Researcher: The target is a cyanobacterial VapC family toxin, from a type II toxin-antitoxin system. Its sequence is MNAIVVDTHAIVWYFLQSKKLSAPALTAIDNADSVYLAAISVIEIIYLQEKGKIPEVALQRLNQALADSHTSWLVMPLTIEIAQSIMQIPRNIVPEMADRIIAATAFYLSLPLVTCDSKIHSVNMQIIW

The starting binder is a 63-residue minibinder with the sequence SEEEKKELLKEIAAYMEVFLNEFKGSKDKEKYVKAFNIIYELTVKGDYAEALKIIRDFVAENL

Predicted complex (target, then binder):
Amino acid sequence: MNAIVVDTHAIVWYFLQSKKLSAPALTAIDNADSVYLAAISVIEIIYLQEKGKIPEVALQRLNQALADSHTSWLVMPLTIEIAQSIMQIPRNIVPEMADRIIAATAFYLSLPLVTCDSKIHSVNMQIIW
Amino acid sequence: SEEEKKELLKEIAAYMEVFLNEFKGSKDKEKYVKAFNIIYELTVKGDYAEALKIIRDFVAENL
């Protein structure tokens, strides 16, 4: 049984079938038993759609995947344990707070993070890209 | 409404900055975590007016 955490860009690119999603990232998402996303990523995607930055179909497909109990897509709510793990994600490496929460989620769960952000390598986490 | 959605997303950004600066005691973190998750659920449901009320009430109670 394997599980991964995906960041906001990976979610958007996956549901848009974008070539910007790397082949290893696509394979990891398609093969995972569980694909976790942080609750903040859902809020970010709603915001991006509201600003016209992404097509509405990306959020529609995410919502469909989350509503279907047969998919591997799961929202990981912000827990006190994850919030405490934010201290392990240095702000100078990950300056955006939403990205810190996403990284802290993967760190706390000890799961690989699917992200194109190369700076995260210094956080001692498994990165897939 | 669209105006309520835009205002809510602005308030969430402000809330997250306050939340992340308040990592002092675990009790304080717990109350911010709980509020965030309620706001998240309401945002997903499209209940933007209720989410706005909760954010604003929470900020007022914790100033």

What is the site like?

Modeller: It is a largely hydrophobic surface of helices and loops, including the target's I43, I46, L78 and M97, with a few charged residues such as E50, R91 and R100. All the structures and outcomes here are computed predictions, not measurements.

Researcher: Each design modifies the best binder so far, the parent sequence. What happens with F to Y at position 23, in the binder's first helix, and F to Y at position 36, in its second?

Modeller: The model cannot place the starting binder reliably, so neither phenylalanine has known contacts. With both substitutions, the modelled interaction gets weaker. Placement stays uncertain, and I cannot separate the effects of the two added hydroxyl groups.

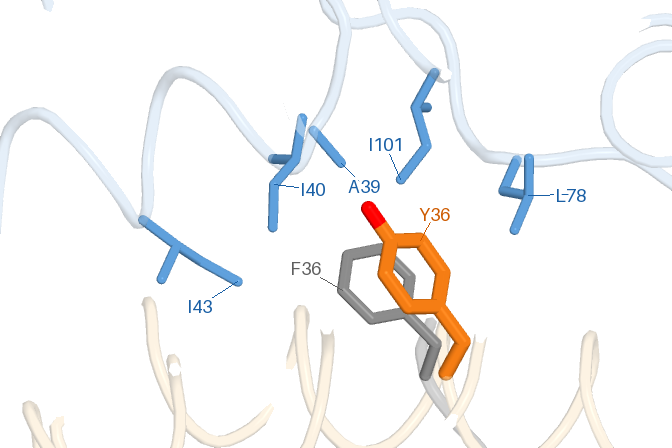
F to Y at binder position 36, with the old side chain in gray, the new one in orange, and target residues A39, I40, I43, L78 and I101 in blue. Each close-up shows one of several predicted models, with close polar atoms joined by dashes; only those that persist from model to model count as bonds in the text.

Researcher: How about Y to K at position 40, in the second helix?

Modeller: The binder's Y40 has no established partner in the parent sequence. This design is less likely to bind, by the model. A flexible, positive side chain replaces an aromatic ring, but there is no dependable interface to explain the result.

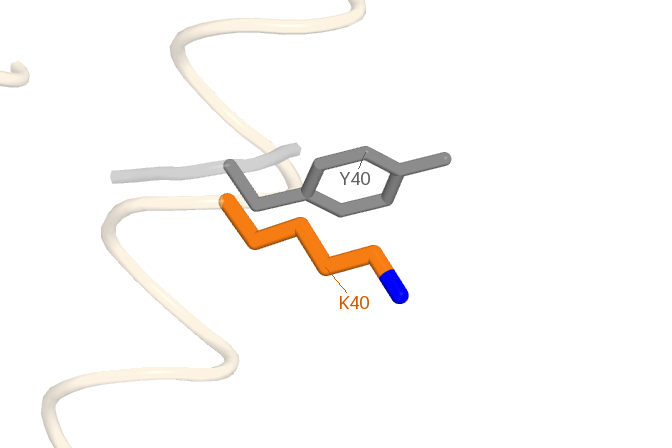
Y to K at binder position 40, with the old binder overlaid on the new pose and no target residue near enough to draw.

Researcher: And Y to M at position 40?

Modeller: Starting from that same unplaced tyrosine, the modelled interaction weakens. Methionine is uncharged and hydrophobic, yet the binder still finds no clear position on the target.

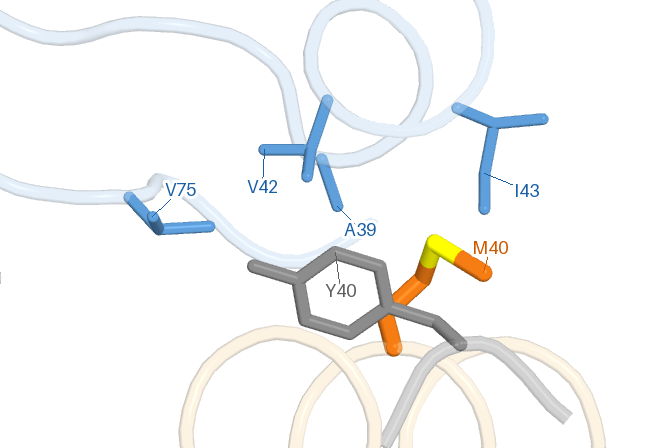
Y to M at binder position 40, shown with target residues A39, V42, I43 and V75.

Researcher: What does N to R at position 37 do?

Modeller: The binder's N37 is in the second helix, also without reliable contacts. Binding becomes less likely, by the model. Arginine is longer and carries a charge, but the pose is too doubtful to say which matters.

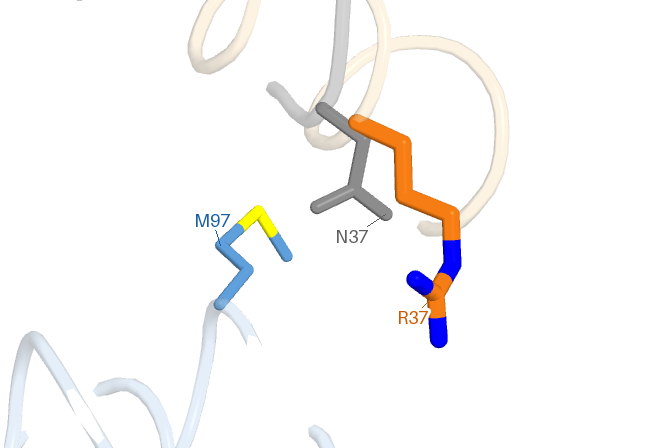
N to R at binder position 37, with the old binder overlaid on the new pose and the target's M97 drawn.

Researcher: Suppose the substitution is Y to R at position 40.

Modeller: The parent sequence still offers no trustworthy contacts for that tyrosine. Arginine gives a weaker modelled interaction, and the docking remains unresolved. Like lysine and methionine, it removes the aromatic ring, which could be the common cost, though no contacts show this.

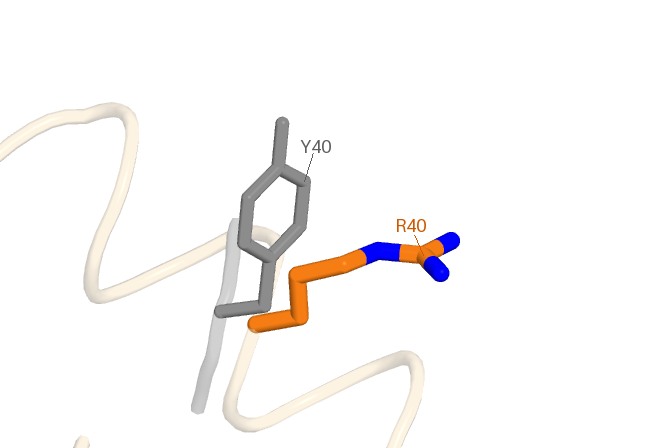
Y to R at binder position 40, with the old binder overlaid on the new pose and no target residue within drawing range.

Researcher: What about E to H at position 17 together with V to F at position 33?

Modeller: These lie in the binder's first and second helices, respectively, and I cannot assign partners to either. The pair makes the design less likely to bind, by the model. It removes a negative charge and adds bulk, but yields no credible pose, so the cause is open.

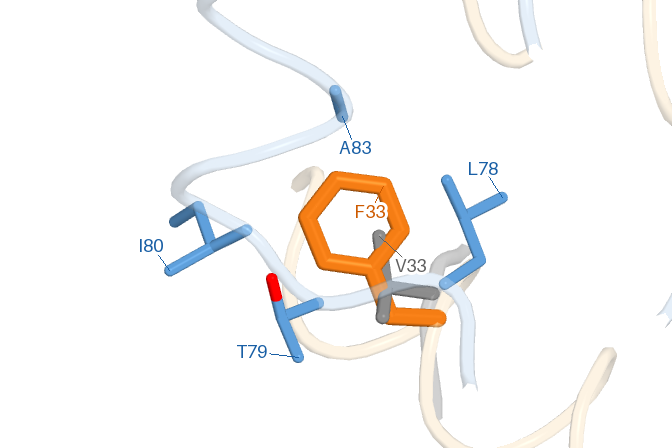
V to F at binder position 33, shown with target residues L78, T79, I80 and A83.

Researcher: Take L to A at position 9 with F to M at position 36.

Modeller: What the binder's L9, in the first helix, and F36 touch is unknown at this point. The modelled interaction comes out weaker, again without a settled placement. Both substitutions give up hydrophobic bulk, and either could be responsible.

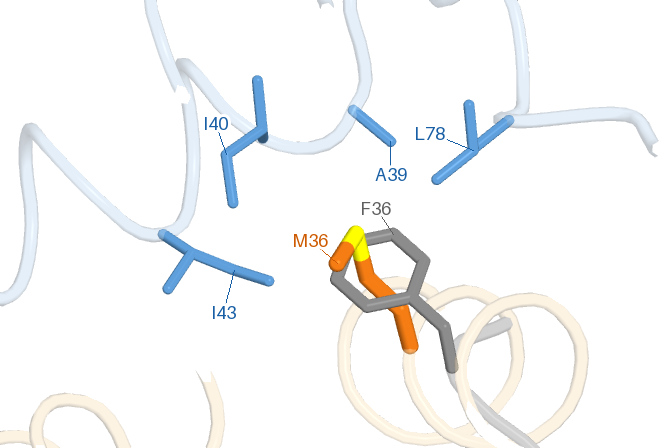
F to M at binder position 36, shown with target residues A39, I40, I43 and L78.

Researcher: And F to V at position 36, alone?

Modeller: That phenylalanine has no defined contacts in the parent sequence. With valine, the design is less likely to bind, by the model. Here the loss belongs to position 36. A small, branched side chain may be a poor stand-in for the ring, though the pose stays too uncertain to check.

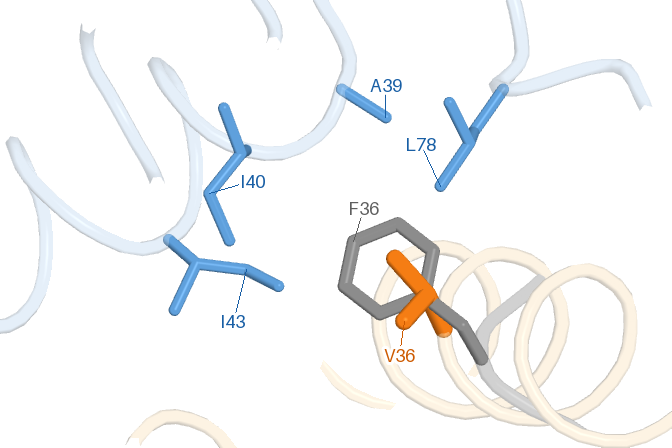
F to V at binder position 36, shown with target residues A39, I40, I43 and L78.

Researcher: How does L to K at position 9 fare?

Modeller: The leucine again starts without any known partner. The modelled interaction gets much stronger, and this design becomes the parent sequence. The binder now has a well-defined pose, in which its K9 lies against the target's E50 and forms a salt bridge. That pairing of opposite charges plausibly helps settle the binder in place.

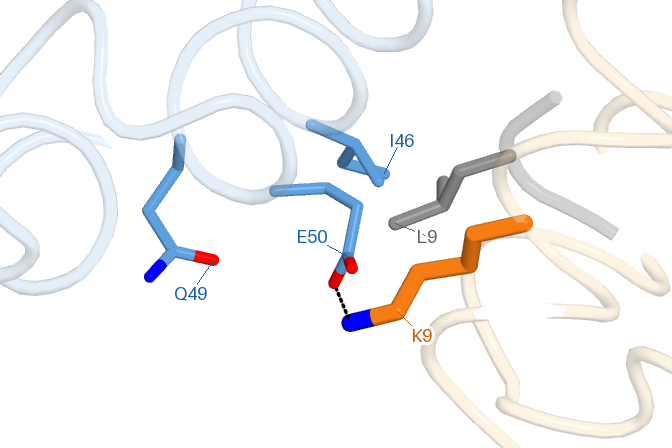
L to K at binder position 9, with the old binder overlaid on the new pose and target residues I46, Q49 and E50 drawn.

Researcher: With K9 in place, what about K to E at position 24?

Modeller: The binder's K24, in the first helix, rests against the target's R91 and M97. Reversing its charge strengthens the modelled interaction, so E24 is carried forward. The glutamate keeps those contacts and adds salt bridges to the target's R91 and R100, while the binder's F23 gains contact with the target's I101. The likely reason is that a negative side chain suits these arginines, which would repel a lysine.

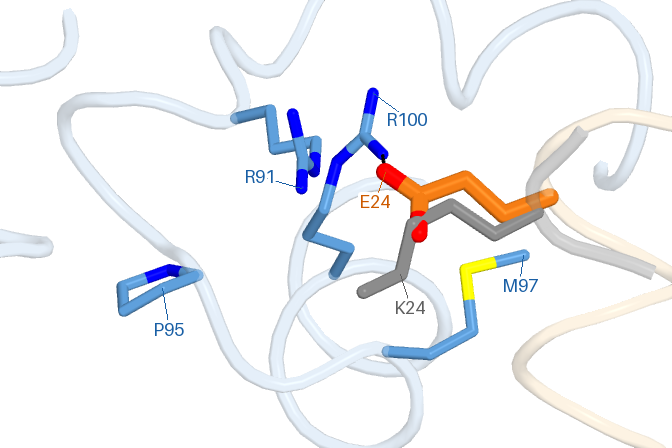
K to E at binder position 24, shown with target residues R91, P95, M97 and R100.

Researcher: What comes of Y to F at position 40?

Modeller: In the parent sequence, the binder's Y40 now sits against the target's A39, V42 and I43. The design is far less likely to bind, by the model. Phenylalanine touches the same residues, so the contacts do not explain the drop. Only the hydroxyl is missing, which suggests that it matters and that a ring alone is insufficient.

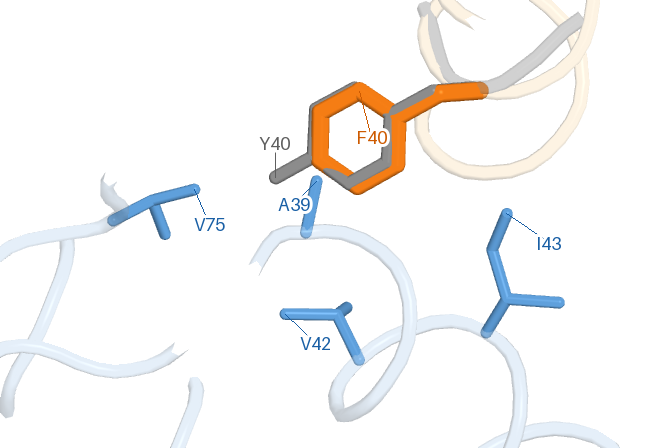
Y to F at binder position 40, shown with target residues A39, V42, I43 and V75.

Researcher: And E to M at position 24?

Modeller: The binder's E24 touches the target's R91 and M97 and pairs its charge with R91 and R100. The modelled interaction becomes much weaker. Methionine keeps only the contact with M97, and the binder's F23 loses the target's I86 and I101. A neutral side chain cannot form the salt bridges, and their loss seems to loosen the neighbouring packing too.

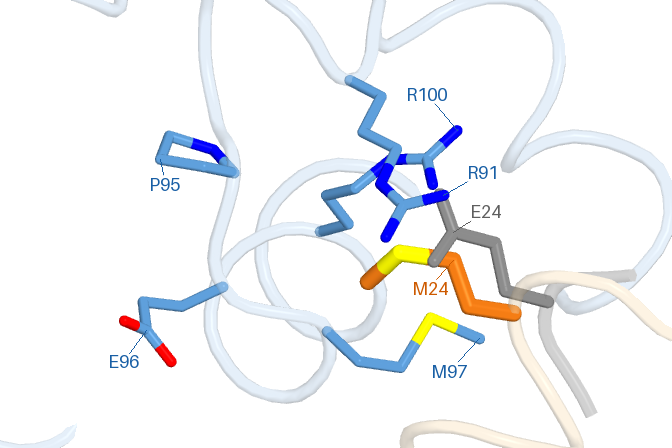
E to M at binder position 24, shown with target residues R91, P95, E96, M97 and R100.

Researcher: What about E to V at position 24?

Modeller: This replaces the same glutamate, which bridges the target's arginines and touches M97. By the model, binding is far less likely. Valine reaches only the target's M97, and the binder's F23 slips off that methionine. The missing charge is again the probable cause.

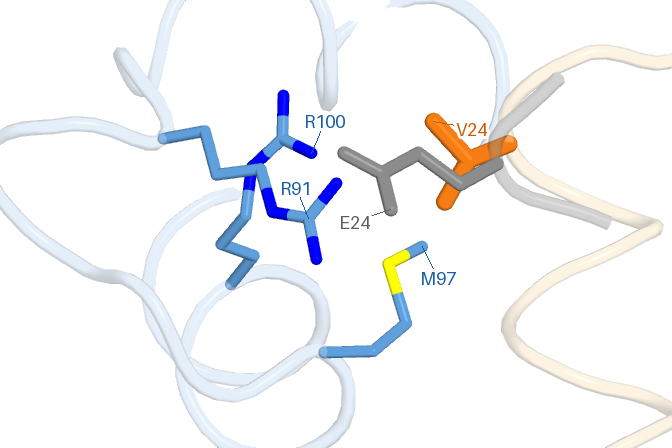
E to V at binder position 24, shown with target residues R91, M97 and R100.

Researcher: Consider K to L at position 9 together with T to I at position 43.

Modeller: In the parent sequence, the binder's K9 lies against the target's E50, though their salt bridge no longer shows. The binder's T43, in the second helix, only grazes the target's I46. Together the substitutions give a stronger modelled interaction, and both are kept.

The restored L9 contacts the target's I46, Y47 and E50, and the binder's new I43 nestles against the target's I43 and I46. Broader hydrophobic packing probably outweighs two drawbacks: the binder's E2 comes near the like-charged E50 of the target, and the binder's F23 loses the target's I101. Neither substitution can take the credit alone. Since lysine beats leucine in the starting binder, the preference at position 9 may depend on the rest of the interface.

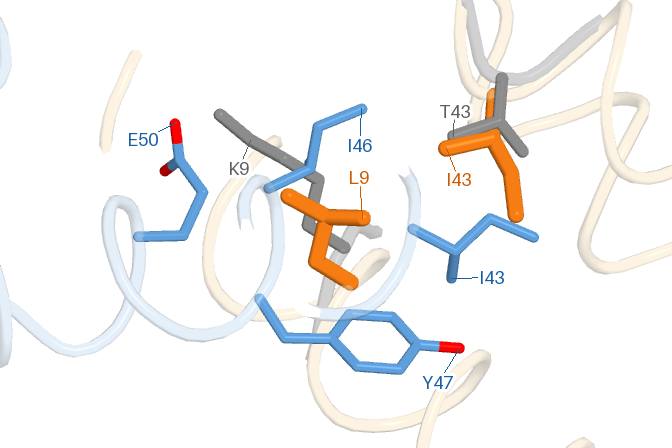
K to L at binder position 9 and T to I at position 43, shown with target residues I43, I46, Y47 and E50.

Researcher: From that parent sequence, what does E to W at position 24 do?

Modeller: The binder's E24 still contacts the target's R91 and M97, with salt bridges to R91 and R100. Tryptophan weakens the modelled interaction sharply. Its ring spreads over the target's I86, R91, M97 and R100, but the salt bridges are gone. Extra contact area apparently cannot replace the negative charge.

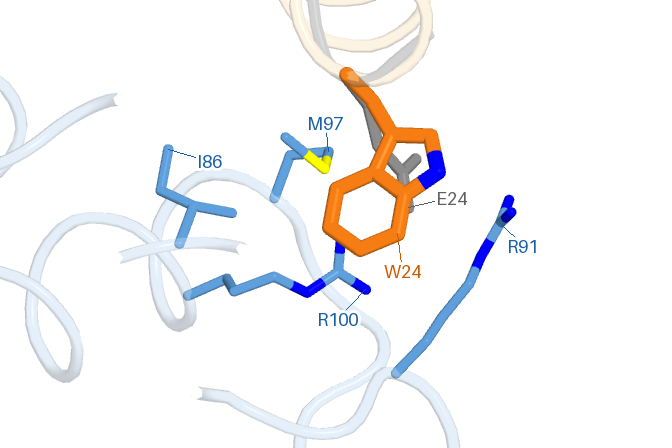
E to W at binder position 24, shown with target residues I86, R91, M97 and R100.

Researcher: And L to V at position 20?

Modeller: The binder's L20, in the first helix, leans on the target's M97. This design is much less likely to bind, by the model. Valine still touches M97, but the binder's F23 loses that contact, and its E24 no longer packs against the target's R91. The binder's E17 also comes near the target's E96, another negative charge. The shorter side chain, which is also less suited to a helix, may shift this whole stretch.

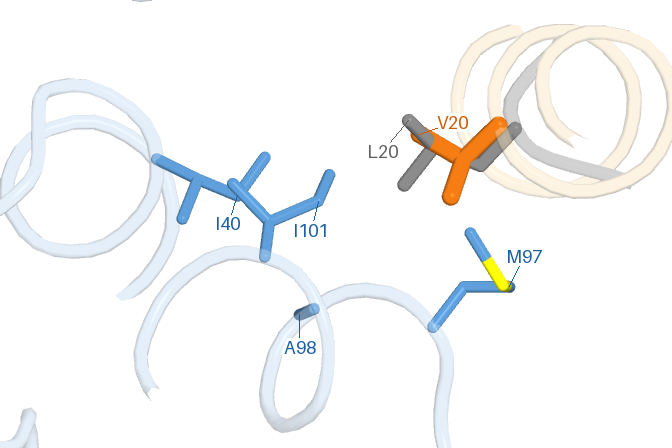
L to V at binder position 20, shown with target residues I40, M97, A98 and I101.

Researcher: Which design is best overall?

Modeller: The one with E24 and I43, and with position 9 back at its original leucine. It is far more likely to bind than the starting binder, by the model, and its predicted interface is well defined. Its sequence is SEEEKKELLKEIAAYMEVFLNEFEGSKDKEKYVKAFNIIYELIVKGDYAEALKIIRDFVAENL

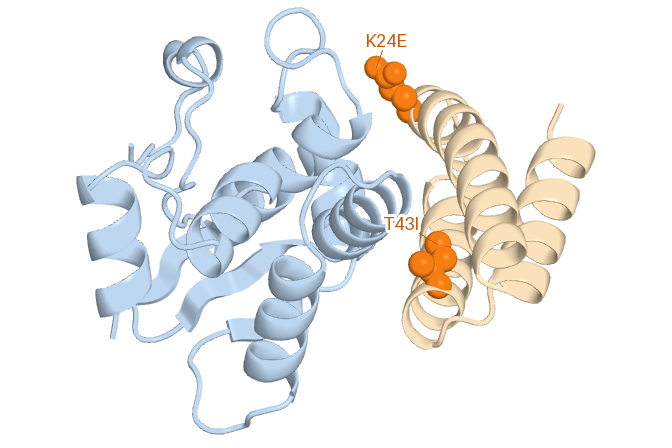
The final complex, with the target in pale blue, the binder in pale orange, and side chains that differ from the start as orange spheres.

Researcher: So what does this target want from a binder?

Modeller: The predictions favor two helices presenting hydrophobic side chains, with a negative charge at binder position 24 to meet the target's R91 and R100. Beside it, the binder's L20 and F23 cover the target's M97, with F23 also reaching L78, A83 and I86. Further along, the binder's L9, A13 and I43 cover the patch formed by the target's I43, I46 and Y47. Lysine at position 9, facing the target's E50, is an option in some backgrounds.

On the second helix, the predictions favor tyrosine at position 40, against the target's A39, V42 and I43. They also support keeping the binder's F36, against the target's A39, I40, I43 and L78, and its N37, which hydrogen-bonds to the backbone of L78, with V33 packing nearby. Evidence for those three is thinner, because their variants lack reliable poses.

The changes to avoid, by the model, are a positive or hydrophobic residue at position 24, shortening L20 to valine, and replacing Y40, even with phenylalanine.